# W46 and Its Neighbours: Building a Strand Against a Bacterial Domain

W46 is the target's most distinctive landmark here: a broad aromatic side chain in the loop just after a short exposed strand, I43 to G45. Around it lie three other kinds of surface. Greasy residues (L41, I43, F137) invite nonpolar partners, the acid E82 invites positive charge, and a helix carrying R26, Y27 and H30 offers both charge and aromatic rings. The target is a twin-arginine translocation signal domain-containing protein from Bacteroidales, possibly one domain of it.

The structures and the outcomes below are all computed; none has been measured.

Target sequence: MNRRNFLKSAGIAGGVFGDVEFFMQRYFDHTIDVITNPEPLDILGWPLYLPGSVARDYYKLWTKERLNRIIEAAEARGIAIEINNTARTPHEEFITMAKRAGLKFTFGSDTRNHTMGRLDYCLQVAKKCGLTRSDFFVPKRAL

The binder is an 87-residue miniprotein. Its last strand, strand 4, pairs with the target's strand: V82 and I84 form backbone hydrogen bonds there, while K83 forms a salt bridge with target E82. Nearby, I86 packs against Y27 and H30, and R87 lies over W46 and Y49. Each candidate below is compared with the parent, the best design so far.

Starting design: MVLTLEEALEIVERFNPERSELFKKLKEEAKKRSDKKAEFIIGKDVPFGGEKFYSFKFFFPPDEGLEVLKYFHVDEEGNVVVKIEIR

The predicted pose of the binder on its target:
């Protein structure tokens, strides 16, 4: 089932909130599975992104409980959080919570198109949340 | 350039031997998904201090309509950074 058919089968096109919550719970469970899987992973990219048909409920769906679950899982494995300029995620509350938990950050500008993207959102939200150089991910050098 | 997932992982492993056991596990999963291909692209990205690095992109079939993108960013010194996007 592709992304569009999944959203349609969940009734999201019809605007029913219960169907949006069903999508969210599956998305959240999959996210947790990916970051807790013992595979190589340094950065969670495009975090917390929700598609346009779901996005108007973004703050209702990203409950503090769900945010804490992601932060706890990422912290346990030393996974850094991408602040993505295209997705404009994650939001200020999550960044503040993640910084307090000691997570590291990186910026993302959409690497697919070979064009260096703008970082306006990334710079704005990093400043607003008080991120400093010590909050940023540093790649580990090979020995 | 298009590679099998296993071929792409062998290239990345060559640049990151200290993670060899984890790449061994990932290659076993790649064999189970022989219909998957990796895209080798040369990307520019600012987040890592403005350094250029190479990207391999893997596609997984969406179980629930979600797309999982995995990137291995490799620089000229052999440093590997692994990123996953779920969108």
């Amino acid at each position: 089932m592709n992304r569009r058919n999944f959203l349609k089968s969940a009734g999201i096109a019809g605007g029913v909130f219960g169907d949006v919550e069903f999508f969210m719970q599956r998305y959240f469970d999959h996210t947790i599975d990916v970051i807790t899987n013992p595979e190589p992973l340094d950065i969670l990219g495009w975090p917390l992104y929700l598609p346009g048909s779901v996005a108007r409920d973004y703050y209702k769906l990203w409950t503090k409980e769900r945010l804490n679950r992601i932060i706890e899982a990422a912290e346990a494995r030393g996974i850094a959080i991408e602040i993505n300029n295209t997705a404009r995620t994650p939001h200020e509350e999550f960044i503040t919570m993640a910084k307090r938990a000691g997570l590291k950050f990186t910026f993302g500008s959409d690497t697919r198109n070979h064009t260096m993207g703008r970082l306006d959102y990334c710079l704005q939200v990093a400043k607003k949340c008080g991120l400093t150089r010590s909050d940023f991910f540093v790649p580990k050098r090979a020995l | 350039m298009v590679l099998t997932l296993e071929e792409a992982l062998e290239i990345v492993e060559r640049f990151n031997p200290e993670r060899s056991e984890l790449f061994k596990k990932l290659k076993e999963e790649a064999k189970k998904r022989s219909d998957k291909k990796a895209e080798f692209i040369i990307g520019k990205d600012v987040p890592f201090g403005g350094e250029k690095f190479y990207s391999f992109k893997f596609f997984f079939p969406p179980d629930e309509g979600l797309e999982v993108l995995k990137y291995f960013h490799v620089d000229e010194e052999g440093n590997v950074v692994v990123k996953i996007e779920i969108r």

## E39I/P62Y

This candidate, with mutations in strands 1 and 2, is predicted to be neutral, so the parent stays. Binder E39 only grazes target R112, and I39 has no steady contact. P62 brushes target N2, whereas Y62 packs on H30. The new aromatic contact probably adds little because the whole binder also shifts.

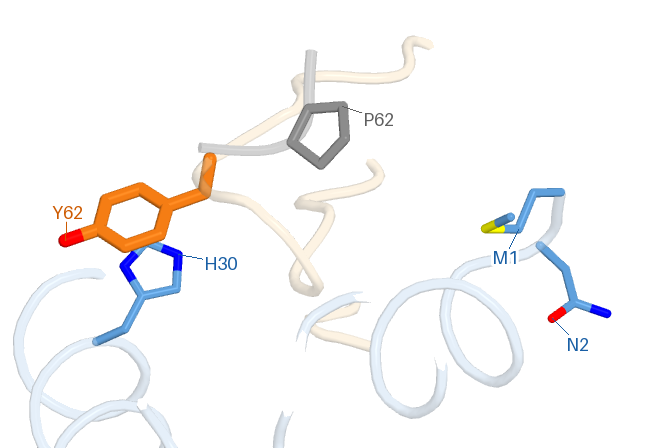
The P62Y mutation, with the old side chain in gray, the new one in orange and target residues M1, N2 and H30 in blue. Throughout, dashed lines are the polar contacts of just the one model drawn; the discussion ignores those that don't recur across predictions.

## F48L/V82F

Changing loop residue F48 and strand 4 residue V82 is predicted to be deleterious, and the parent is kept. In the parent, F48 packs on target P139, while V82 packs on L41 and pairs with D42 and I43 through its backbone. The model gives no reliable placement for either new side chain, so the contacts cannot explain the loss or divide it between the two.

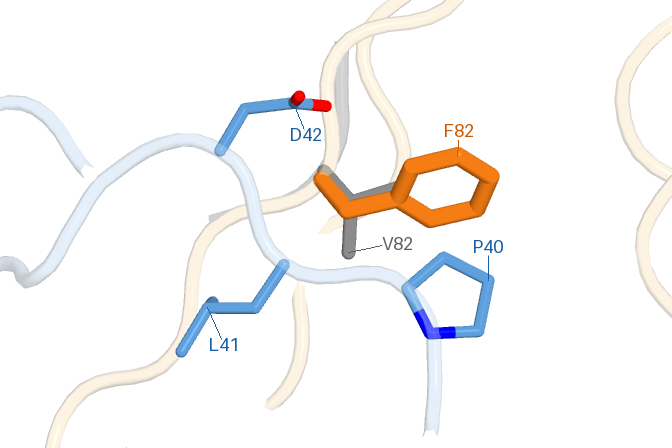
The V82F mutation beside target residues P40, L41 and D42.

## L26I/K44E

L26I in helix 2 and K44E in a loop are together predicted to be neutral; the parent is unchanged. Residue 26 has no steady target contact with either side chain. K44 lightly touches T111 and H114, while E44 forms a hydrogen bond to H114 through its own backbone. That bond does not depend on the new acidic group, which may be why reversing the charge matters little here.

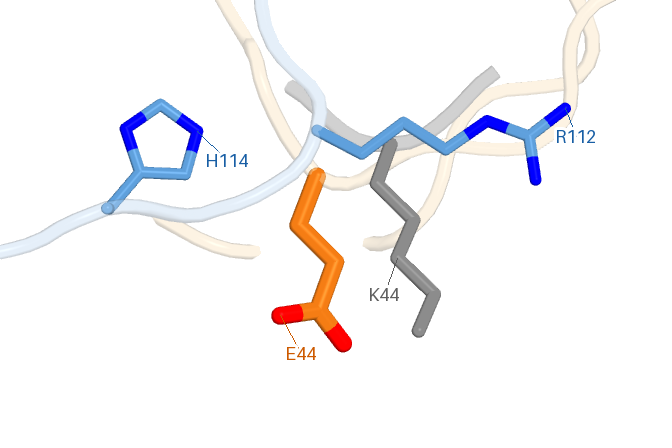
The K44E mutation near target residues R112 and H114.

## G65T/N79D

This pair is predicted to be strongly deleterious, and the parent remains in place. G65 sits in a loop, lightly touching the target's first residues and F6. N79, in strand 4, packs on R141 and hydrogen-bonds to the backbone of A142. Neither replacement is placed reliably, so the cause stays open, though threonine is certainly bulkier than glycine.

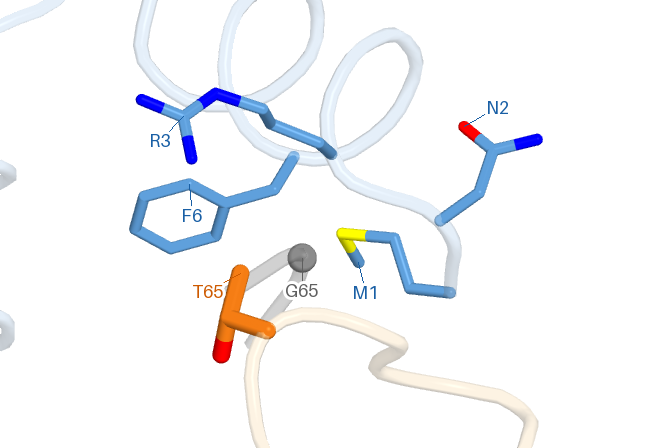
The G65T mutation, with the variant laid onto the earlier design's pose, near target residues M1, N2, R3 and F6.

## F15H/L22D

Two helix residues change here, F15 in helix 1 and L22 in helix 2, and the result is predicted to be neutral. The parent carries on. Neither original side chain has a steady target contact; H15 merely grazes P40, and D22 reaches nothing. With so little interface at stake, a small effect is unsurprising.

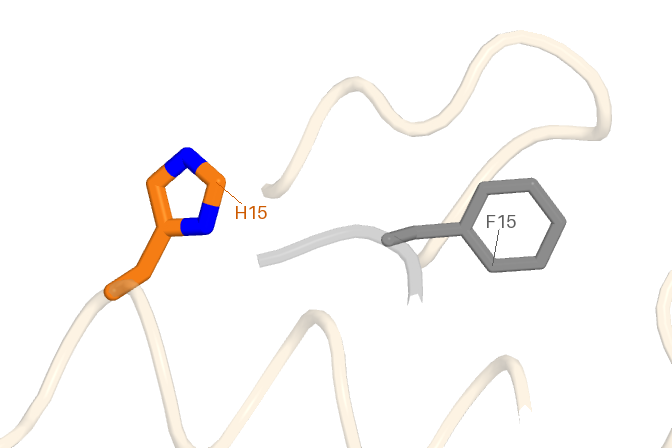
The F15H mutation, with the old binder laid onto the new pose; no target residue is close enough to be drawn.

## P47A

Replacing loop residue P47 with alanine is predicted to be neutral, so the parent is retained. P47 only brushes target T106 and F107. A47 packs on T106 and forms a hydrogen bond to it through the binder's backbone. The extra contact may be offset by the smaller side chain.

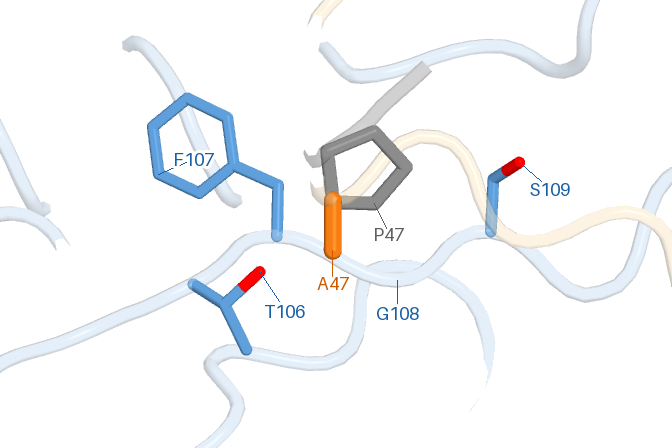
The P47A mutation near target residues T106, F107, G108 and S109.

## I42P

I42, in strand 1, becomes proline, and the candidate is predicted to be neutral; the parent does not change. I42 barely reaches target H114, and P42 has no steady contact. The binder shifts, bringing R19 onto P40 but costing L66 its contact with F23 and I86 its contact with Y27. These gains and losses may roughly cancel.

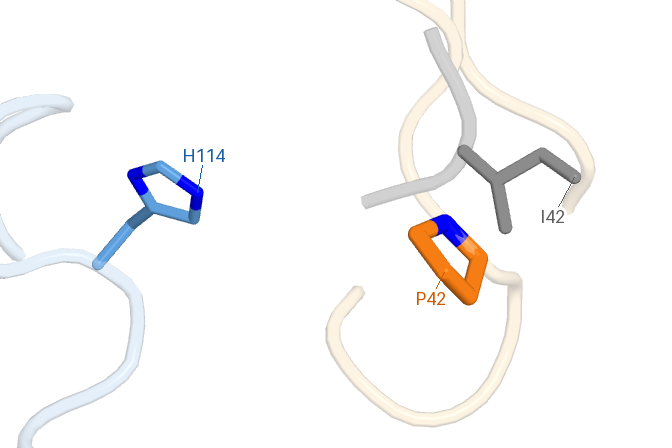
The I42P mutation near target residue H114.

## E64Q/R87E

These mutations, in a loop and at the end of strand 4, are predicted to be neutral, leaving the parent as it was. E64 loses its salt bridge with target R26, although Q64 forms a backbone hydrogen bond to the same residue. R87 leaves W46 and Y49, and E87 packs on R3 instead. An acid beside that arginine may compensate for some of what is lost.

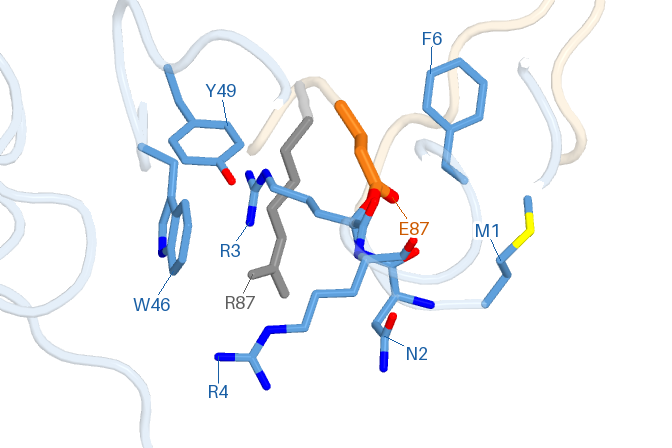
The R87E mutation among target residues M1, N2, R3, R4, F6, W46 and Y49.

## P62Q/D63E

This strand 2 pair is predicted to be beneficial and becomes the new parent. The direct changes are small: Q62 lightly touches H30 where P62 touched N2, and E63 just reaches R26, which D63 did not. Glutamate keeps the negative charge on a longer side chain, which suits an arginine. The binder also shifts, so that D45 hydrogen-bonds to S109 and P47 packs on I43. The two mutations' shares cannot be separated.

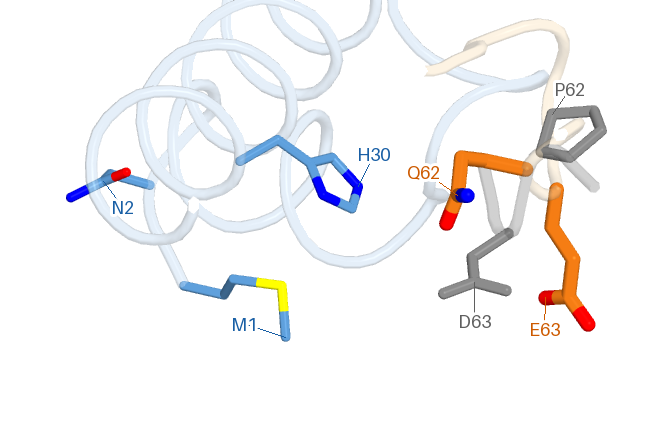
The P62Q and D63E mutations near target residues M1, N2 and H30.

## R19K/F23L

Both mutations lie in helix 2, and together they are predicted to be strongly beneficial, giving another new parent. R19 has no steady contact in the previous parent; K19 packs on target P40 and forms a salt bridge with D42. Residue 23 touches nothing before or after. Arginine and lysine are both positive, so charge alone does not explain the gain. A shift of the binder, which also brings F15 onto R141, N16 onto A142 and E18 onto P40, probably contributes.

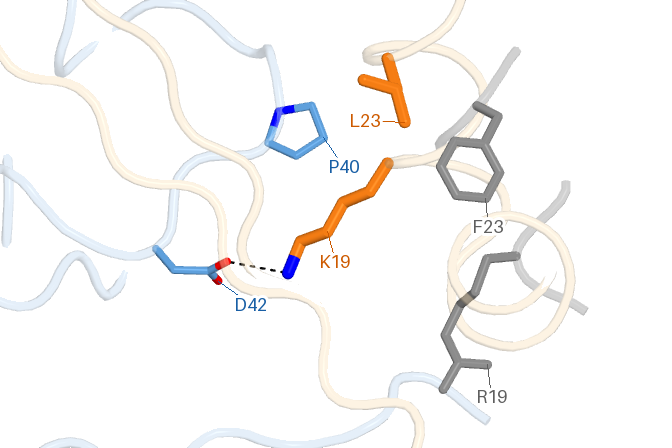
The R19K and F23L mutations, with the old binder laid onto the new pose, near target residues P40 and D42.

## F15H

Tried alone in the new parent, F15H is predicted to be beneficial and is carried forward. F15 now packs on target R141, while H15 only grazes A142 and L143, so the local contacts do not explain the improvement. Elsewhere, I42 packs on H114, K44 forms a backbone hydrogen bond to T111, and D45 packs on G108. Those loop contacts may be where the benefit lies.

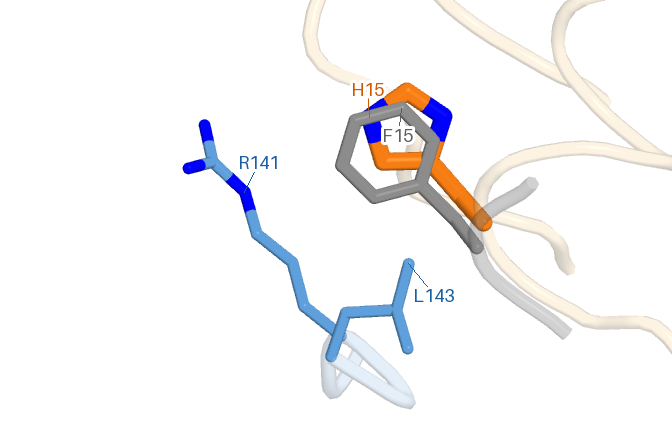
The F15H mutation near target residues R141 and L143.

## E77Q/I86K

This candidate is predicted to be deleterious, and the parent stands. Loop residue E77 has a salt bridge and a backbone hydrogen bond with target R141; Q77 has no steady contact. In strand 4, K86 hydrogen-bonds to H30, T31 and the backbone of Y27, but loses I86's packing on T31 and V34. Neutral glutamine cannot replace the salt bridge, a likely part of the cost, though I86K may share the blame.

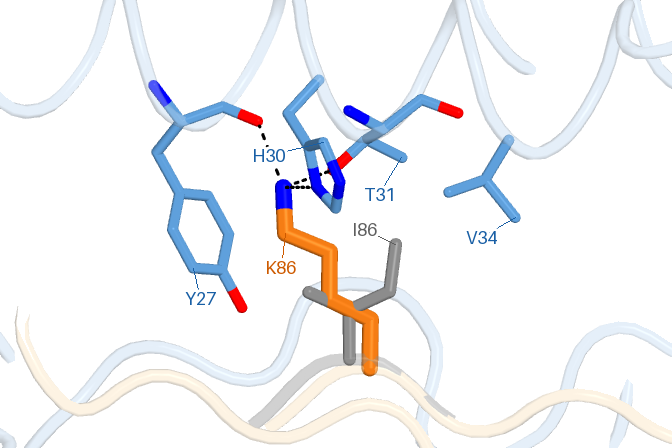
The I86K mutation near target residues Y27, H30, T31 and V34.

## V82Y/K83H

These neighbouring strand 4 mutations are predicted to be strongly deleterious, so the parent is kept. Y82 preserves V82's packing on P40 and L41 and its backbone bonds to D42 and I43. H83 still packs on I43 and hydrogen-bonds to E82, but K83's salt bridge with E82 and its packing on G45 disappear. The weaker charge pairing is a plausible cause, yet this pair cannot isolate it.

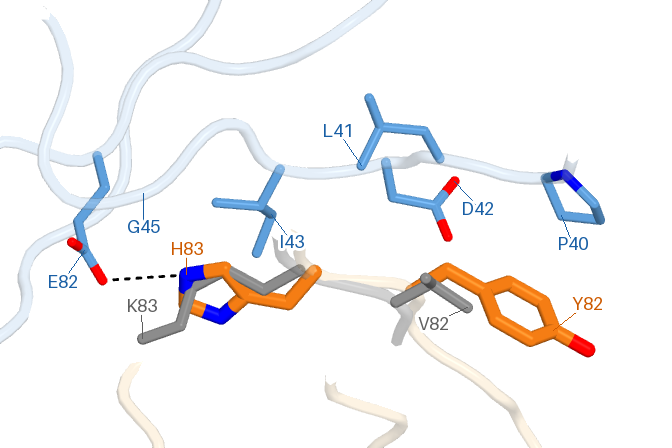
The V82Y and K83H mutations near target residues P40, L41, D42, I43, G45 and E82.

## K44S/R87D

Shortening these two side chains is predicted to be strongly deleterious, and the parent remains. K44 packs on target M116 and has a backbone hydrogen bond to T111; S44 has no steady contact. R87 packs on W46 and Y49, whereas D87 only grazes N2 and R3. The short replacements probably cover too little of the surface, but either could be chiefly responsible.

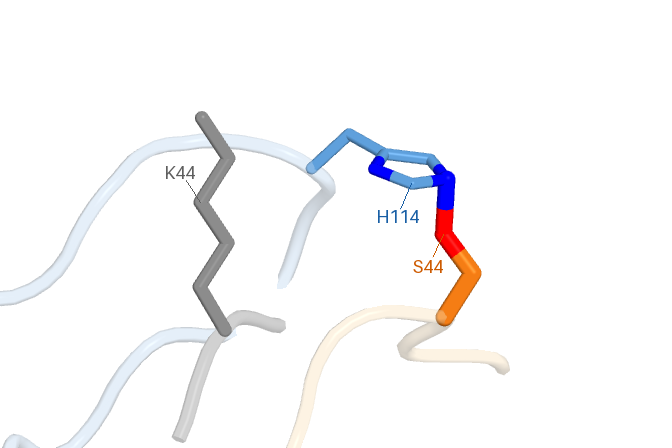
The K44S mutation, with the old binder laid onto the new pose, near target residue H114.

## K83H

On its own, K83H is predicted to be strongly deleterious, and the parent is unchanged. H83 again keeps its packing on I43 and a hydrogen bond to E82, while losing the salt bridge and the contact with G45. Histidine is shorter than lysine and usually mostly uncharged near neutral pH, so it is probably a poorer partner for this acid. Some loop contacts, including D45 on G108, also vanish.

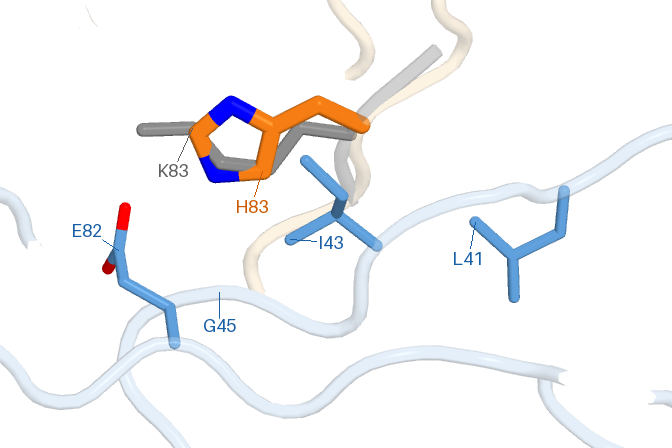
The K83H mutation near target residues L41, I43, G45 and E82.

## K44E/K83W

This combination is predicted to be strongly deleterious; the parent holds. E44 loses the backbone bond to T111 and only grazes M116. W83 packs on I43, E82 and T106, but cannot form K83's salt bridge. Extra aromatic surface apparently does not make up for the missing positive charge, though K44E may add to the loss.

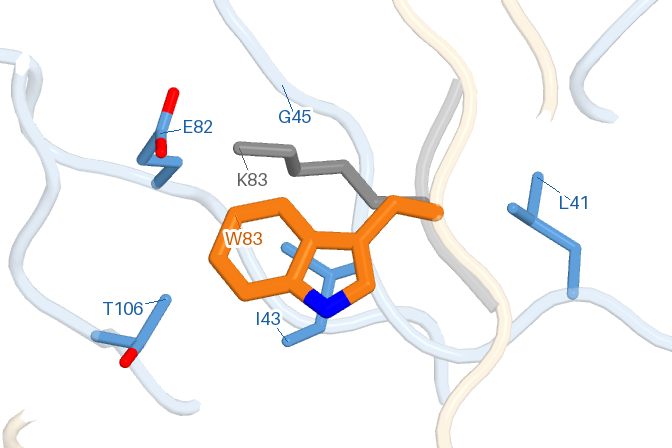
The K83W mutation near target residues L41, I43, G45, E82 and T106.

## P47E/V82L

This pair is predicted to be strongly deleterious, leaving the parent in place. L82 keeps all of V82's contacts. P47, which in this parent packs on target I43, T106 and F137, gives way to E47, which has no steady contact. A charged side chain suits that largely greasy patch poorly, so P47E is the likelier culprit, although the pair does not prove it.

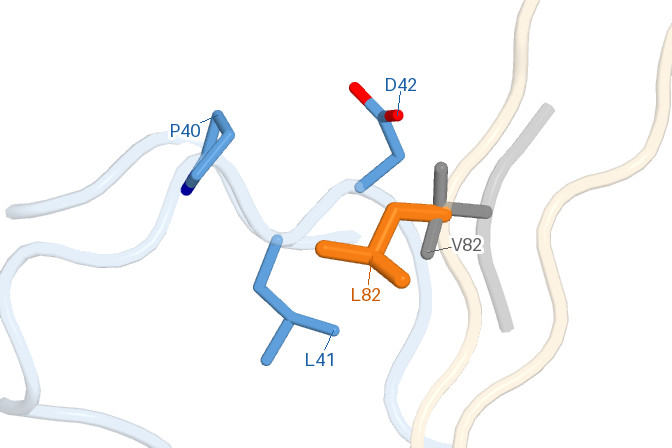
The V82L mutation near target residues P40, L41 and D42.

## D45E/E63D

Here two acids swap lengths, and the candidate is predicted to be strongly deleterious; the parent stays. D45 packs on G108 and S109 and hydrogen-bonds to S109. E45 packs on T111 instead. D63 grazes R26 just as E63 does. The charge is unchanged at both positions, so the longer side chain at 45 may simply fit this loop less well.

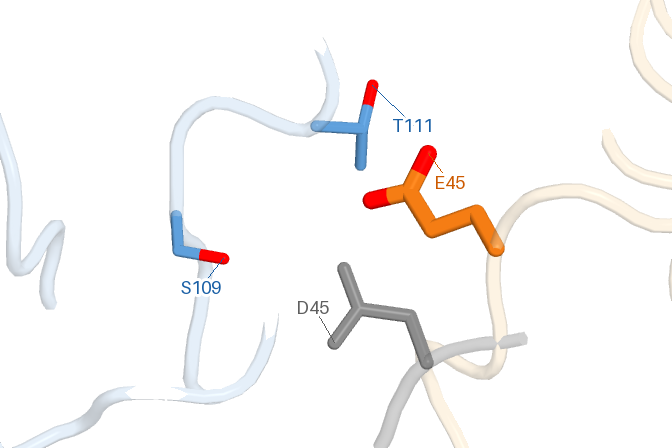
The D45E mutation, with the old binder laid onto the new pose, near target residues S109 and T111.

## V46M/L66F

Enlarging these two nonpolar side chains is predicted to be strongly deleterious, so the parent is not replaced. M46 still packs on target F107. F66 keeps Y27 and gains H30, but loses F23. Elsewhere, K19 loses its salt bridge with D42 and E18 its packing on P40. The added bulk may disturb the fit, but which mutation matters more is unclear.

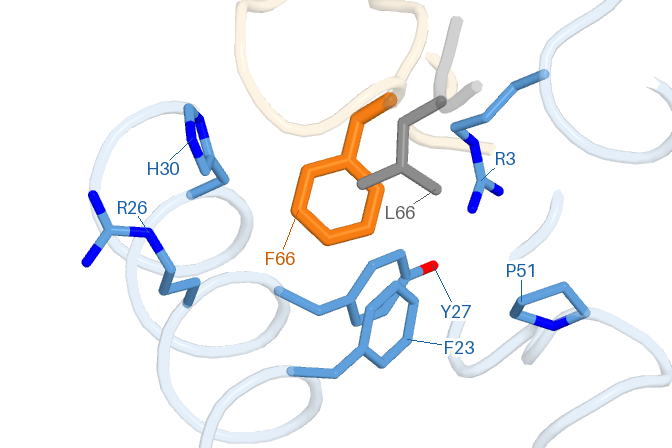
The L66F mutation near target residues R3, F23, R26, Y27, H30 and P51.

## The final design

The best design is therefore the parent that gained F15H, which also carries R19K, F23L, P62Q and D63E. Overall, it is predicted to be strongly improved over the starting design.

Final design: MVLTLEEALEIVERHNPEKSELLKKLKEEAKKRSDKKAEFIIGKDVPFGGEKFYSFKFFFPQEEGLEVLKYFHVDEEGNVVVKIEIR

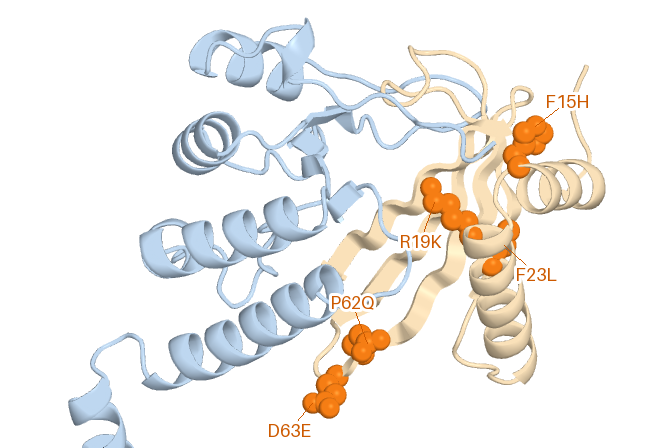
The whole final complex, with the target in pale blue, the binder in pale orange and the side chains that differ from the start as orange spheres.

## What this target wants from a binder

The predictions favor a binder strand that pairs with target residues D42 to G45. Position 83 gives the clearest lesson: it wants lysine, able to pack on I43 and reach E82 with a full positive charge. Histidine alone is predicted to be costly there, and tryptophan also appears in a failing pair. Next to it, valine at 82 is the safe choice. Phenylalanine, tyrosine and leucine all occur in losing pairs, although none is tested alone.

At the strand's end, a nonpolar residue at 86 suits Y27, H30 and V34, and arginine at 87 covers W46 and Y49. The evidence at 87 is mixed, since glutamate is tolerated in the starting design. An acid at 77 suits R141, but its effect is not separated from that of 86.

In the loops, the predictions favor aspartate at 45 facing S109 and a compact, uncharged residue at 47; alanine is tolerated there in the starting design. In helix 2, lysine at 19 can reach P40 and D42, though its predicted benefit arrives together with F23L. Histidine at 15 is predicted to help in the later parent, but not in the starting design, where it was paired with L22D.

What the predictions advise against is losing positive charge opposite E82, placing charge against the greasy patch around I43 and F137, and assuming that a larger side chain will improve predicted binding just because it touches more.